Interviewer: The target is Peptidase E: MTAQAPTILATCGGLVPGEWSESRYGPLLVEALRLARVPATRRPRVLHVNTAGGDQRSLEGQELEAARIAGADAEHLRFFPHPNAPSLEAAVAGADVVWVSGGSVVNLLAVWRTHGFDSVLRDAWRRGVVLAGGSAGGLCWHTGGVTTSFGPTALAVADGLGLVPGSLAVHYDSDASRRPAYEAAVAGGLLAPGLALDEGTGVVYRDDGDGPVLVDIITERADGRVHRVEPGGSTPLDARLLPGISPTSDS

The starting nanobody is: DVQLVESGGGLVQPGGSLRLSCAASGFTFSDYNMGWFRQAPGKEREFIGALSSNGALTYYAVSEKGRFTISRDNSKNTLYLQMNSLRPEDTAVYYCAADSYAVPGTYAEDYDYWGQGTLVTVSS

Modelled complex:
Amino acid sequence: MTAQAPTILATCGGLVPGEWSESRYGPLLVEALRLARVPATRRPRVLHVNTAGGDQRSLEGQELEAARIAGADAEHLRFFPHPNAPSLEAAVAGADVVWVSGGSVVNLLAVWRTHGFDSVLRDAWRRGVVLAGGSAGGLCWHTGGVTTSFGPTALAVADGLGLVPGSLAVHYDSDASRRPAYEAAVAGGLLAPGLALDEGTGVVYRDDGDGPVLVDIITERADGRVHRVEPGGSTPLDARLLPGISPTSDS
Amino acid sequence: DVQLVESGGGLVQPGGSLRLSCAASGFTFSDYNMGWFRQAPGKEREFIGALSSNGALTYYAVSEKGRFTISRDNSKNTLYLQMNSLRPEDTAVYYCAADSYAVPGTYAEDYDYWGQGTLVTVSS
Repeated sequence: MTAQAPTILATCGGLVPGEWSESRYGPLLVEALRLARVPATRRPRVLHVNTAGGDQRSLEGQELEAARIAGADAEHLRFFPHPNAPSLEAAVAGADVVWVSGGSVVNLLAVWRTHGFDSVLRDAWRRGVVLAGGSAGGLCWHTGGVTTSFGPTALAVADGLGLVPGSLAVHYDSDASRRPAYEAAVAGGLLAPGLALDEGTGVVYRDDGDGPVLVDIITERADGRVHRVEPGGSTPLDARLLPGISPTSDS
Repeated sequence: DVQLVESGGGLVQPGGSLRLSCAASGFTFSDYNMGWFRQAPGKEREFIGALSSNGALTYYAVSEKGRFTISRDNSKNTLYLQMNSLRPEDTAVYYCAADSYAVPGTYAEDYDYWGQGTLVTVSS
């Protein structure tokens, strides 16, 4: 089964340290799997897309191990040096969740548009594949946001994929350049009003027929906040604390 | 005809321990995720933790980590909740629940079947 309706989960999270492994799926990534509404008779299938960081093979190794620990099947779609699948549509159609890792949102969008992957993802989303990601992988679904794709000081970009009609800021409590850049861009009209995510937080959008709307605000940190940012100011929003996840024995 | 029946509730002193059981019938137990919730008077039903059907994932509410242990015995169609270091704040009706998705739900509305509950009272 697919999600009840087209669903996007944007986060500042993903992998967390494992007990015996380097990494495991964190609560925000596991939430993407839950949102996919996969029947208990099979394993969730995750397509990891690491374009924003350049298809790092070390991250793939971590993601494969983390998926195994979580009871999920993971595959990777690469674009460097060329797509590793003959059909992008088939690769995405086989997934319950597409999880996009962070890095450079600007580089990610350039590569995806070159290959038409943005259109493939929009179609898969409409068919019920959950689209999700952390950092750049959360931002990319929005009309724009603030990014360090050009250097260590965050700047606004307004050419996101626009599946979600607002903008997004990420790393809001850990990168001091994000808040002033985002507030100025929203106040000045360069970016649509949107949401700002502290580390370890996430937002869920669902399209029940009238366009995507915010339906849940979640956090893996009790002190994590999500902020609604409008030209007139910003408002902290309550977030539901996700349960901790303890992996069971590997045997 | 699906039935979940909790047992093991009762009075316990602060600092004590209690083991709850949930006997399941009317469905293929090994195909379902199992969870524990509790509800104190005047409060919403609160997630305690869950165990996936295949044993890959165990979830615990952050506040309960280290005090509570969830386990299941598929051969006996039984879910367990071991509660240690009990506090008066743990006083509630405890419910077991089952859902048929691959990843355990964390909201009450994610669960298809519910027991009637067992009362745990931790005297102050």

Designer: Every structure and binding outcome here is predicted rather than measured.

Interviewer: What does S53F do to binding strength?

Designer: Predicted binding is about unchanged. In CDR2, serine only grazes target A40, while phenylalanine rests against it. The extra contact brings no clear benefit, so the start remains the running best.

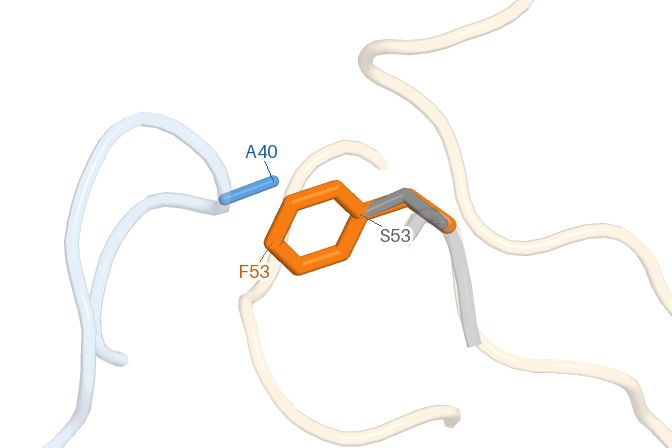
S53F beside target A40, with the old side chain gray, the new one orange and the target blue. In every panel, a dashed line is a polar contact in that particular model; some don't hold up in repeat predictions, and the text doesn't count them.

Interviewer: Quick check on T58A: gain, loss or wash?

Designer: A predicted gain, and it becomes the running best. This CDR2 position pairs backbone to backbone with target S246 either way, so threonine's side chain seems dispensable. The contacts don't explain the improvement.

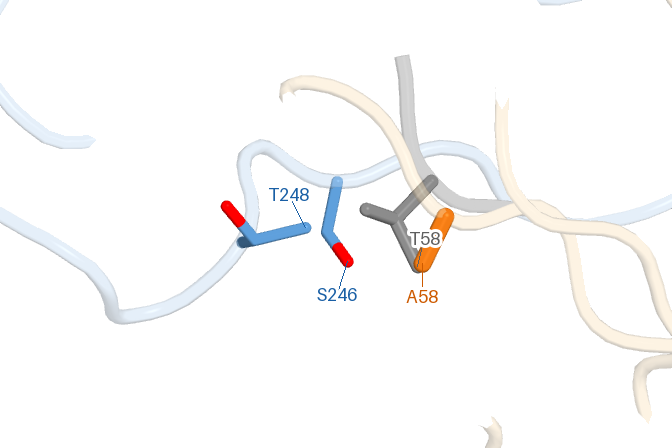
T58A with target S246 and T248.

Interviewer: If I introduce L57E+V103W, does binding go down?

Designer: Yes, predicted binding drops sharply. L57 in CDR2 lies against target A70, and V103 in CDR3 against target L33 and R34. The mutant cannot be placed reliably. Charge at a nonpolar contact or excess bulk against a helix could be responsible.

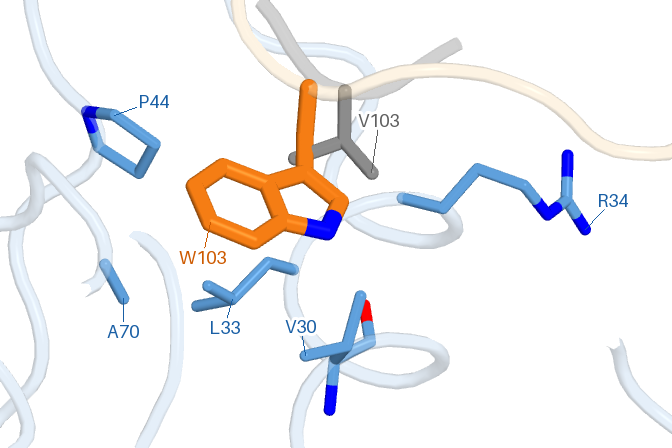
V103W among target V30, L33, R34, P44 and A70.

Interviewer: Does A102V damage the interface?

Designer: No, binding is expected to hold. Both CDR3 residues make a backbone hydrogen bond with target V38 and nestle against V38 and P44. Valine apparently fits without adding much, so alanine stays.

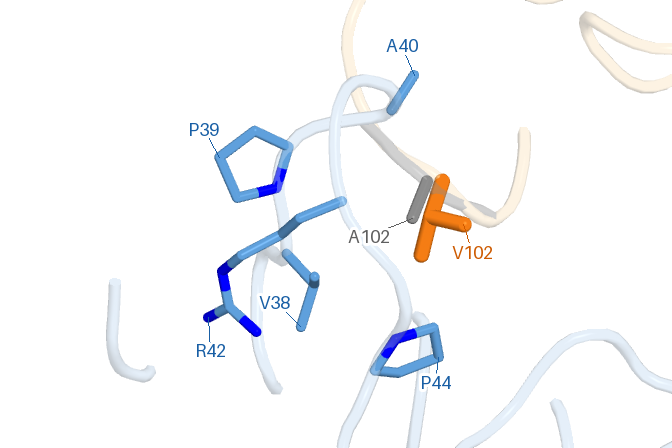
A102V near target V38, A40 and P44.

Interviewer: Could D110W boost binding?

Designer: No, it reduces predicted binding. This CDR3 aspartate forms a salt bridge with target R37. Tryptophan leans on target R34 and R37 instead, which probably fails to make up for the lost charge pairing.

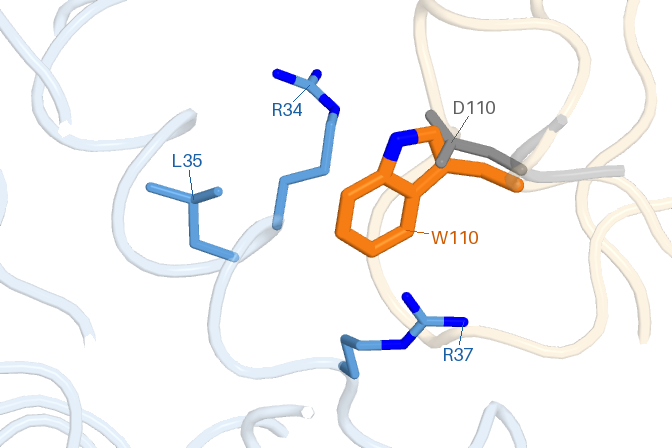
D110W with target R34, L35 and R37.

Interviewer: Is S100E+P104K an upgrade or a downgrade?

Designer: A large predicted downgrade. The backbones of these CDR3 residues hydrogen-bond to target A40 and R34, respectively, and the mutant has no dependable bound model. Lysine may repel that arginine, or losing proline may loosen the loop, but glutamate could also contribute.

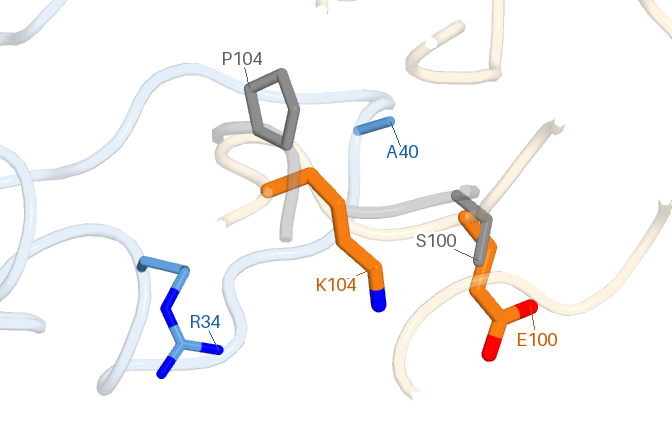
S100E+P104K with target R34 and A40.

Interviewer: What is the impact of A102F+V103Y?

Designer: Computed binding strength falls steeply. Phenylalanine keeps alanine's contacts and reaches target A40, R42, R43 and G71. Tyrosine keeps valine's, adding target P44 and a hydrogen bond to the A70 backbone. However, binder L57 loses target A70. The rings may crowd the site, so more contact need not mean a better fit.

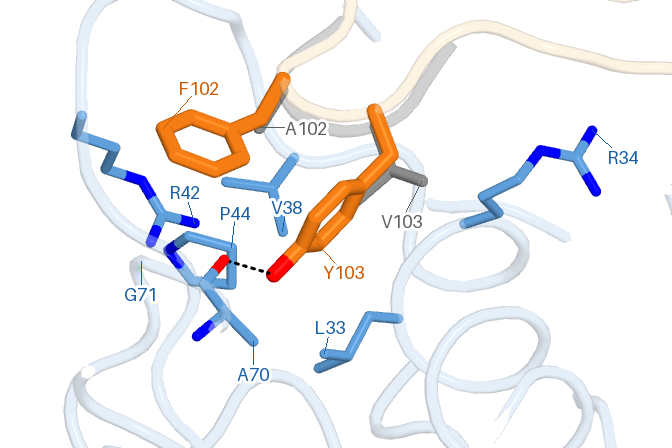
A102F+V103Y among target L33, R34, V38, P44 and A70.

Interviewer: And V103A+Y107T: gain, loss or wash?

Designer: A predicted loss. Alanine still touches target L33 and R34. In CDR3, Y107 lies against target R240 and hydrogen-bonds to it and D216, whereas threonine makes no lasting contact. Losing the ring is a plausible cause, though the mutations aren't separated.

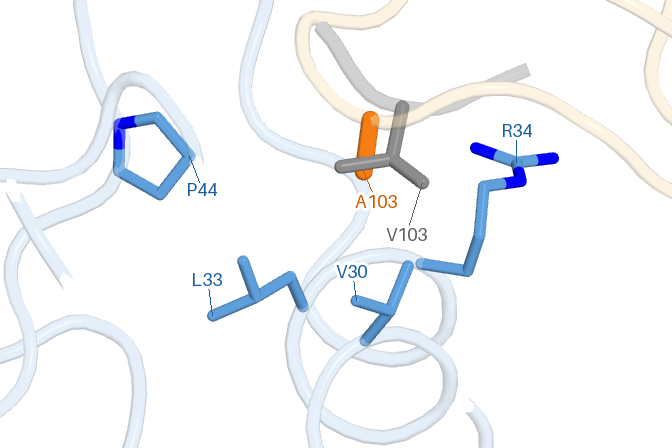
V103A near target V30, L33, R34 and P44.

Interviewer: If I make Y101K+Y107F, does binding drop?

Designer: No, predicted binding goes up, and both CDR3 mutations join T58A in the running best. Phenylalanine stays against target R240 without tyrosine's hydrogen bonds, suggesting they are dispensable. Lysine still contacts target R37, but loses a hydrogen bond and brings like charges together. These contacts leave the gain unexplained, and neither mutation can take sole credit.

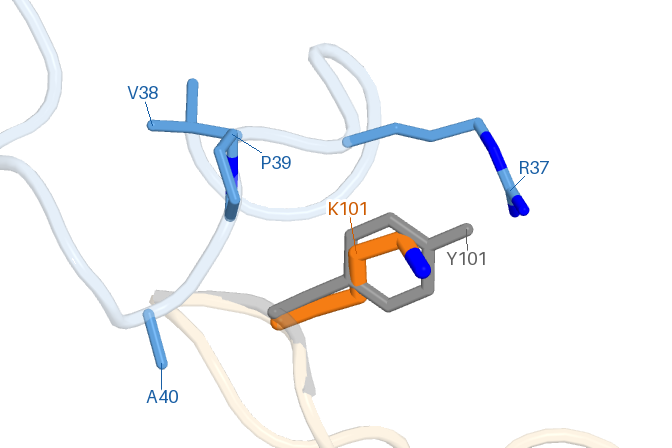
Y101K beside target R37, V38, P39 and A40.

Interviewer: Can you tell me whether G55K+F107E harms the interface?

Designer: Yes, modelled binding suffers badly. Position 55 in CDR2 keeps its backbone hydrogen bond to target T248, while glutamate replaces the ring's packing against target R240 with a salt bridge. That arginine may prefer a flat aromatic partner to an opposite charge, although the lysine could share the blame.

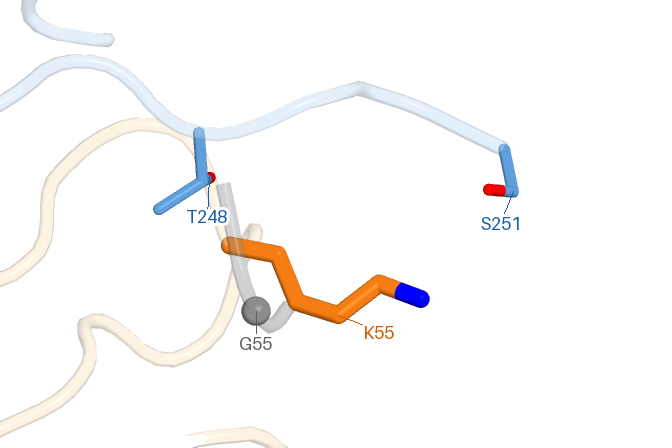
G55K with target T248 and S251.

Interviewer: Might T106L strengthen binding?

Designer: No, it is predicted to weaken binding greatly. This CDR3 threonine touches target P243 and hydrogen-bonds to R240. Leucine keeps the P243 contact and reaches target R34, but loses the bond. The spot probably suits a small polar side chain.

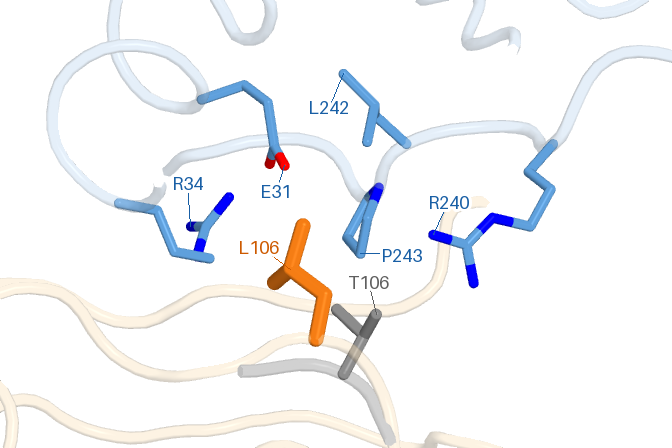
T106L among target R34, R240 and P243.

Interviewer: Would S53K+G105L be an upgrade or a downgrade?

Designer: A computed downgrade. Both original residues only brush the target. Lysine now hydrogen-bonds to the backbone of target A40, and leucine in CDR3 presses against target R34. The added contacts don't explain the decline; perhaps the loop needs glycine's flexibility.

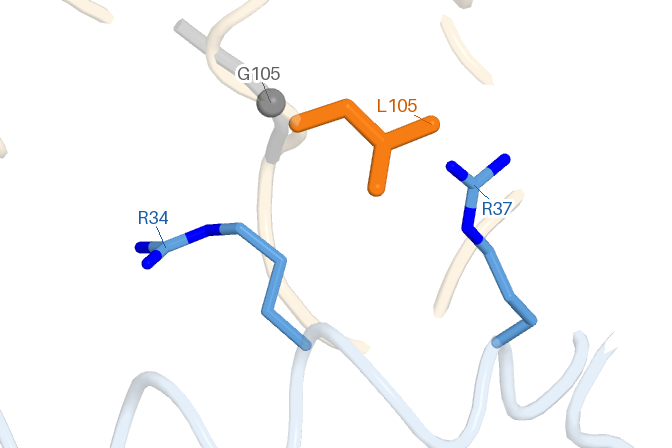
G105L near target R34 and R37.

Interviewer: How does N33S+G55T affect binding strength?

Designer: Predicted strength rises greatly, making this the running best. In CDR1, N33 has no persistent contact, and serine just skims target A40. Position 55 keeps its backbone bond to target T248. Nearby, binder S53 settles against target A40 and hydrogen-bonds to its backbone, while binder N54 bonds to the backbone of target G71. Together, the mutations may help seat CDR2.

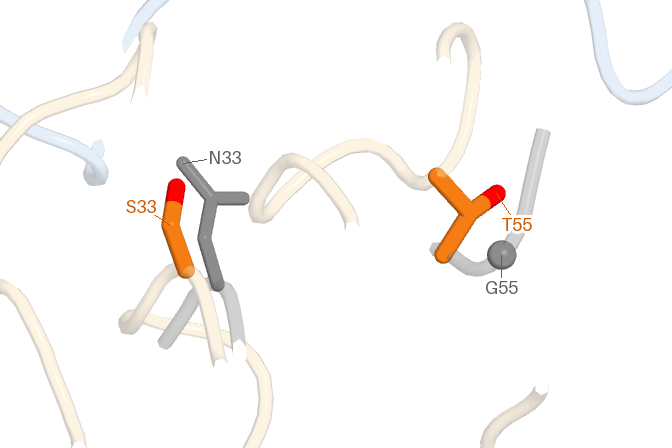
N33S+G55T, with no target residue close enough to be drawn.

Interviewer: Does A102L+P104D hurt the interface?

Designer: Yes, binding is expected to suffer severely. Leucine touches target R37 and V38 but loses alanine's backbone bond to V38 and its contact with P44. Aspartate trades proline's backbone bond to target R34 for packing and a salt bridge. CDR2 contacts shift too, with binder N54 releasing target G71. Either mutation could be distorting CDR3.

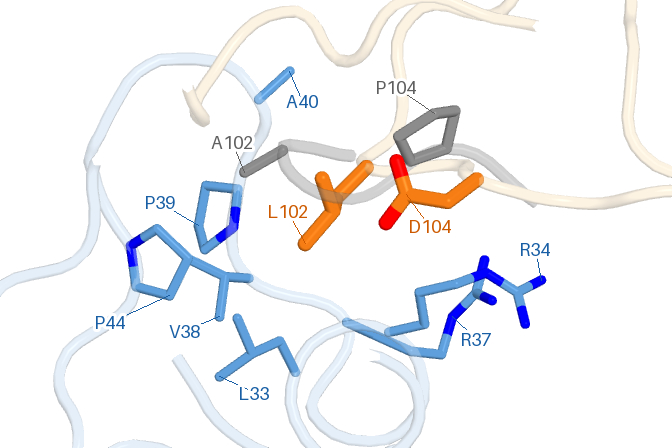
A102L+P104D among target R34, R37, V38 and P44.

Interviewer: Which design is best overall?

Designer: N33S+G55T+T58A+Y101K+Y107F, predicted to bind far better than the start, with a confidently modelled interface. Its sequence is: DVQLVESGGGLVQPGGSLRLSCAASGFTFSDYSMGWFRQAPGKEREFIGALSSNTALAYYAVSEKGRFTISRDNSKNTLYLQMNSLRPEDTAVYYCAADSKAVPGTFAEDYDYWGQGTLVTVSS

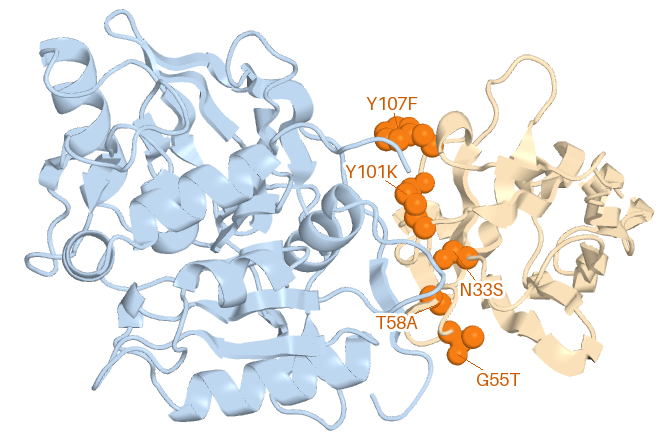
The final complex, with the target pale blue, the binder pale orange and side chains that differ from the start as orange spheres.

Interviewer: What does this target want from a binder?

Designer: The predictions favor backbone pairing supported by compact side chains. Binder A56, A58 and Y60 pair with target T248, S246 and G244, while binder S100 and A102 pair with target A40 and V38. Binder L57 and Y59 supply nonpolar packing around target I245, and S33 with T55 is favored as a pair.

In CDR3, they favor alanine or valine at 102, valine at 103, proline at 104, glycine at 105 and threonine at 106. They also favor aspartate at 110, although its salt bridge is absent from the final model. Position 107 suits an aromatic ring against target R240, best as phenylalanine alongside binder K101.

Avoid leucine at 106 and tryptophan at 110. On the less certain evidence of paired mutations, also avoid bulk at 102, 103 and 105, and new charges at 57, 100, 104 and 107, even where a salt bridge can form.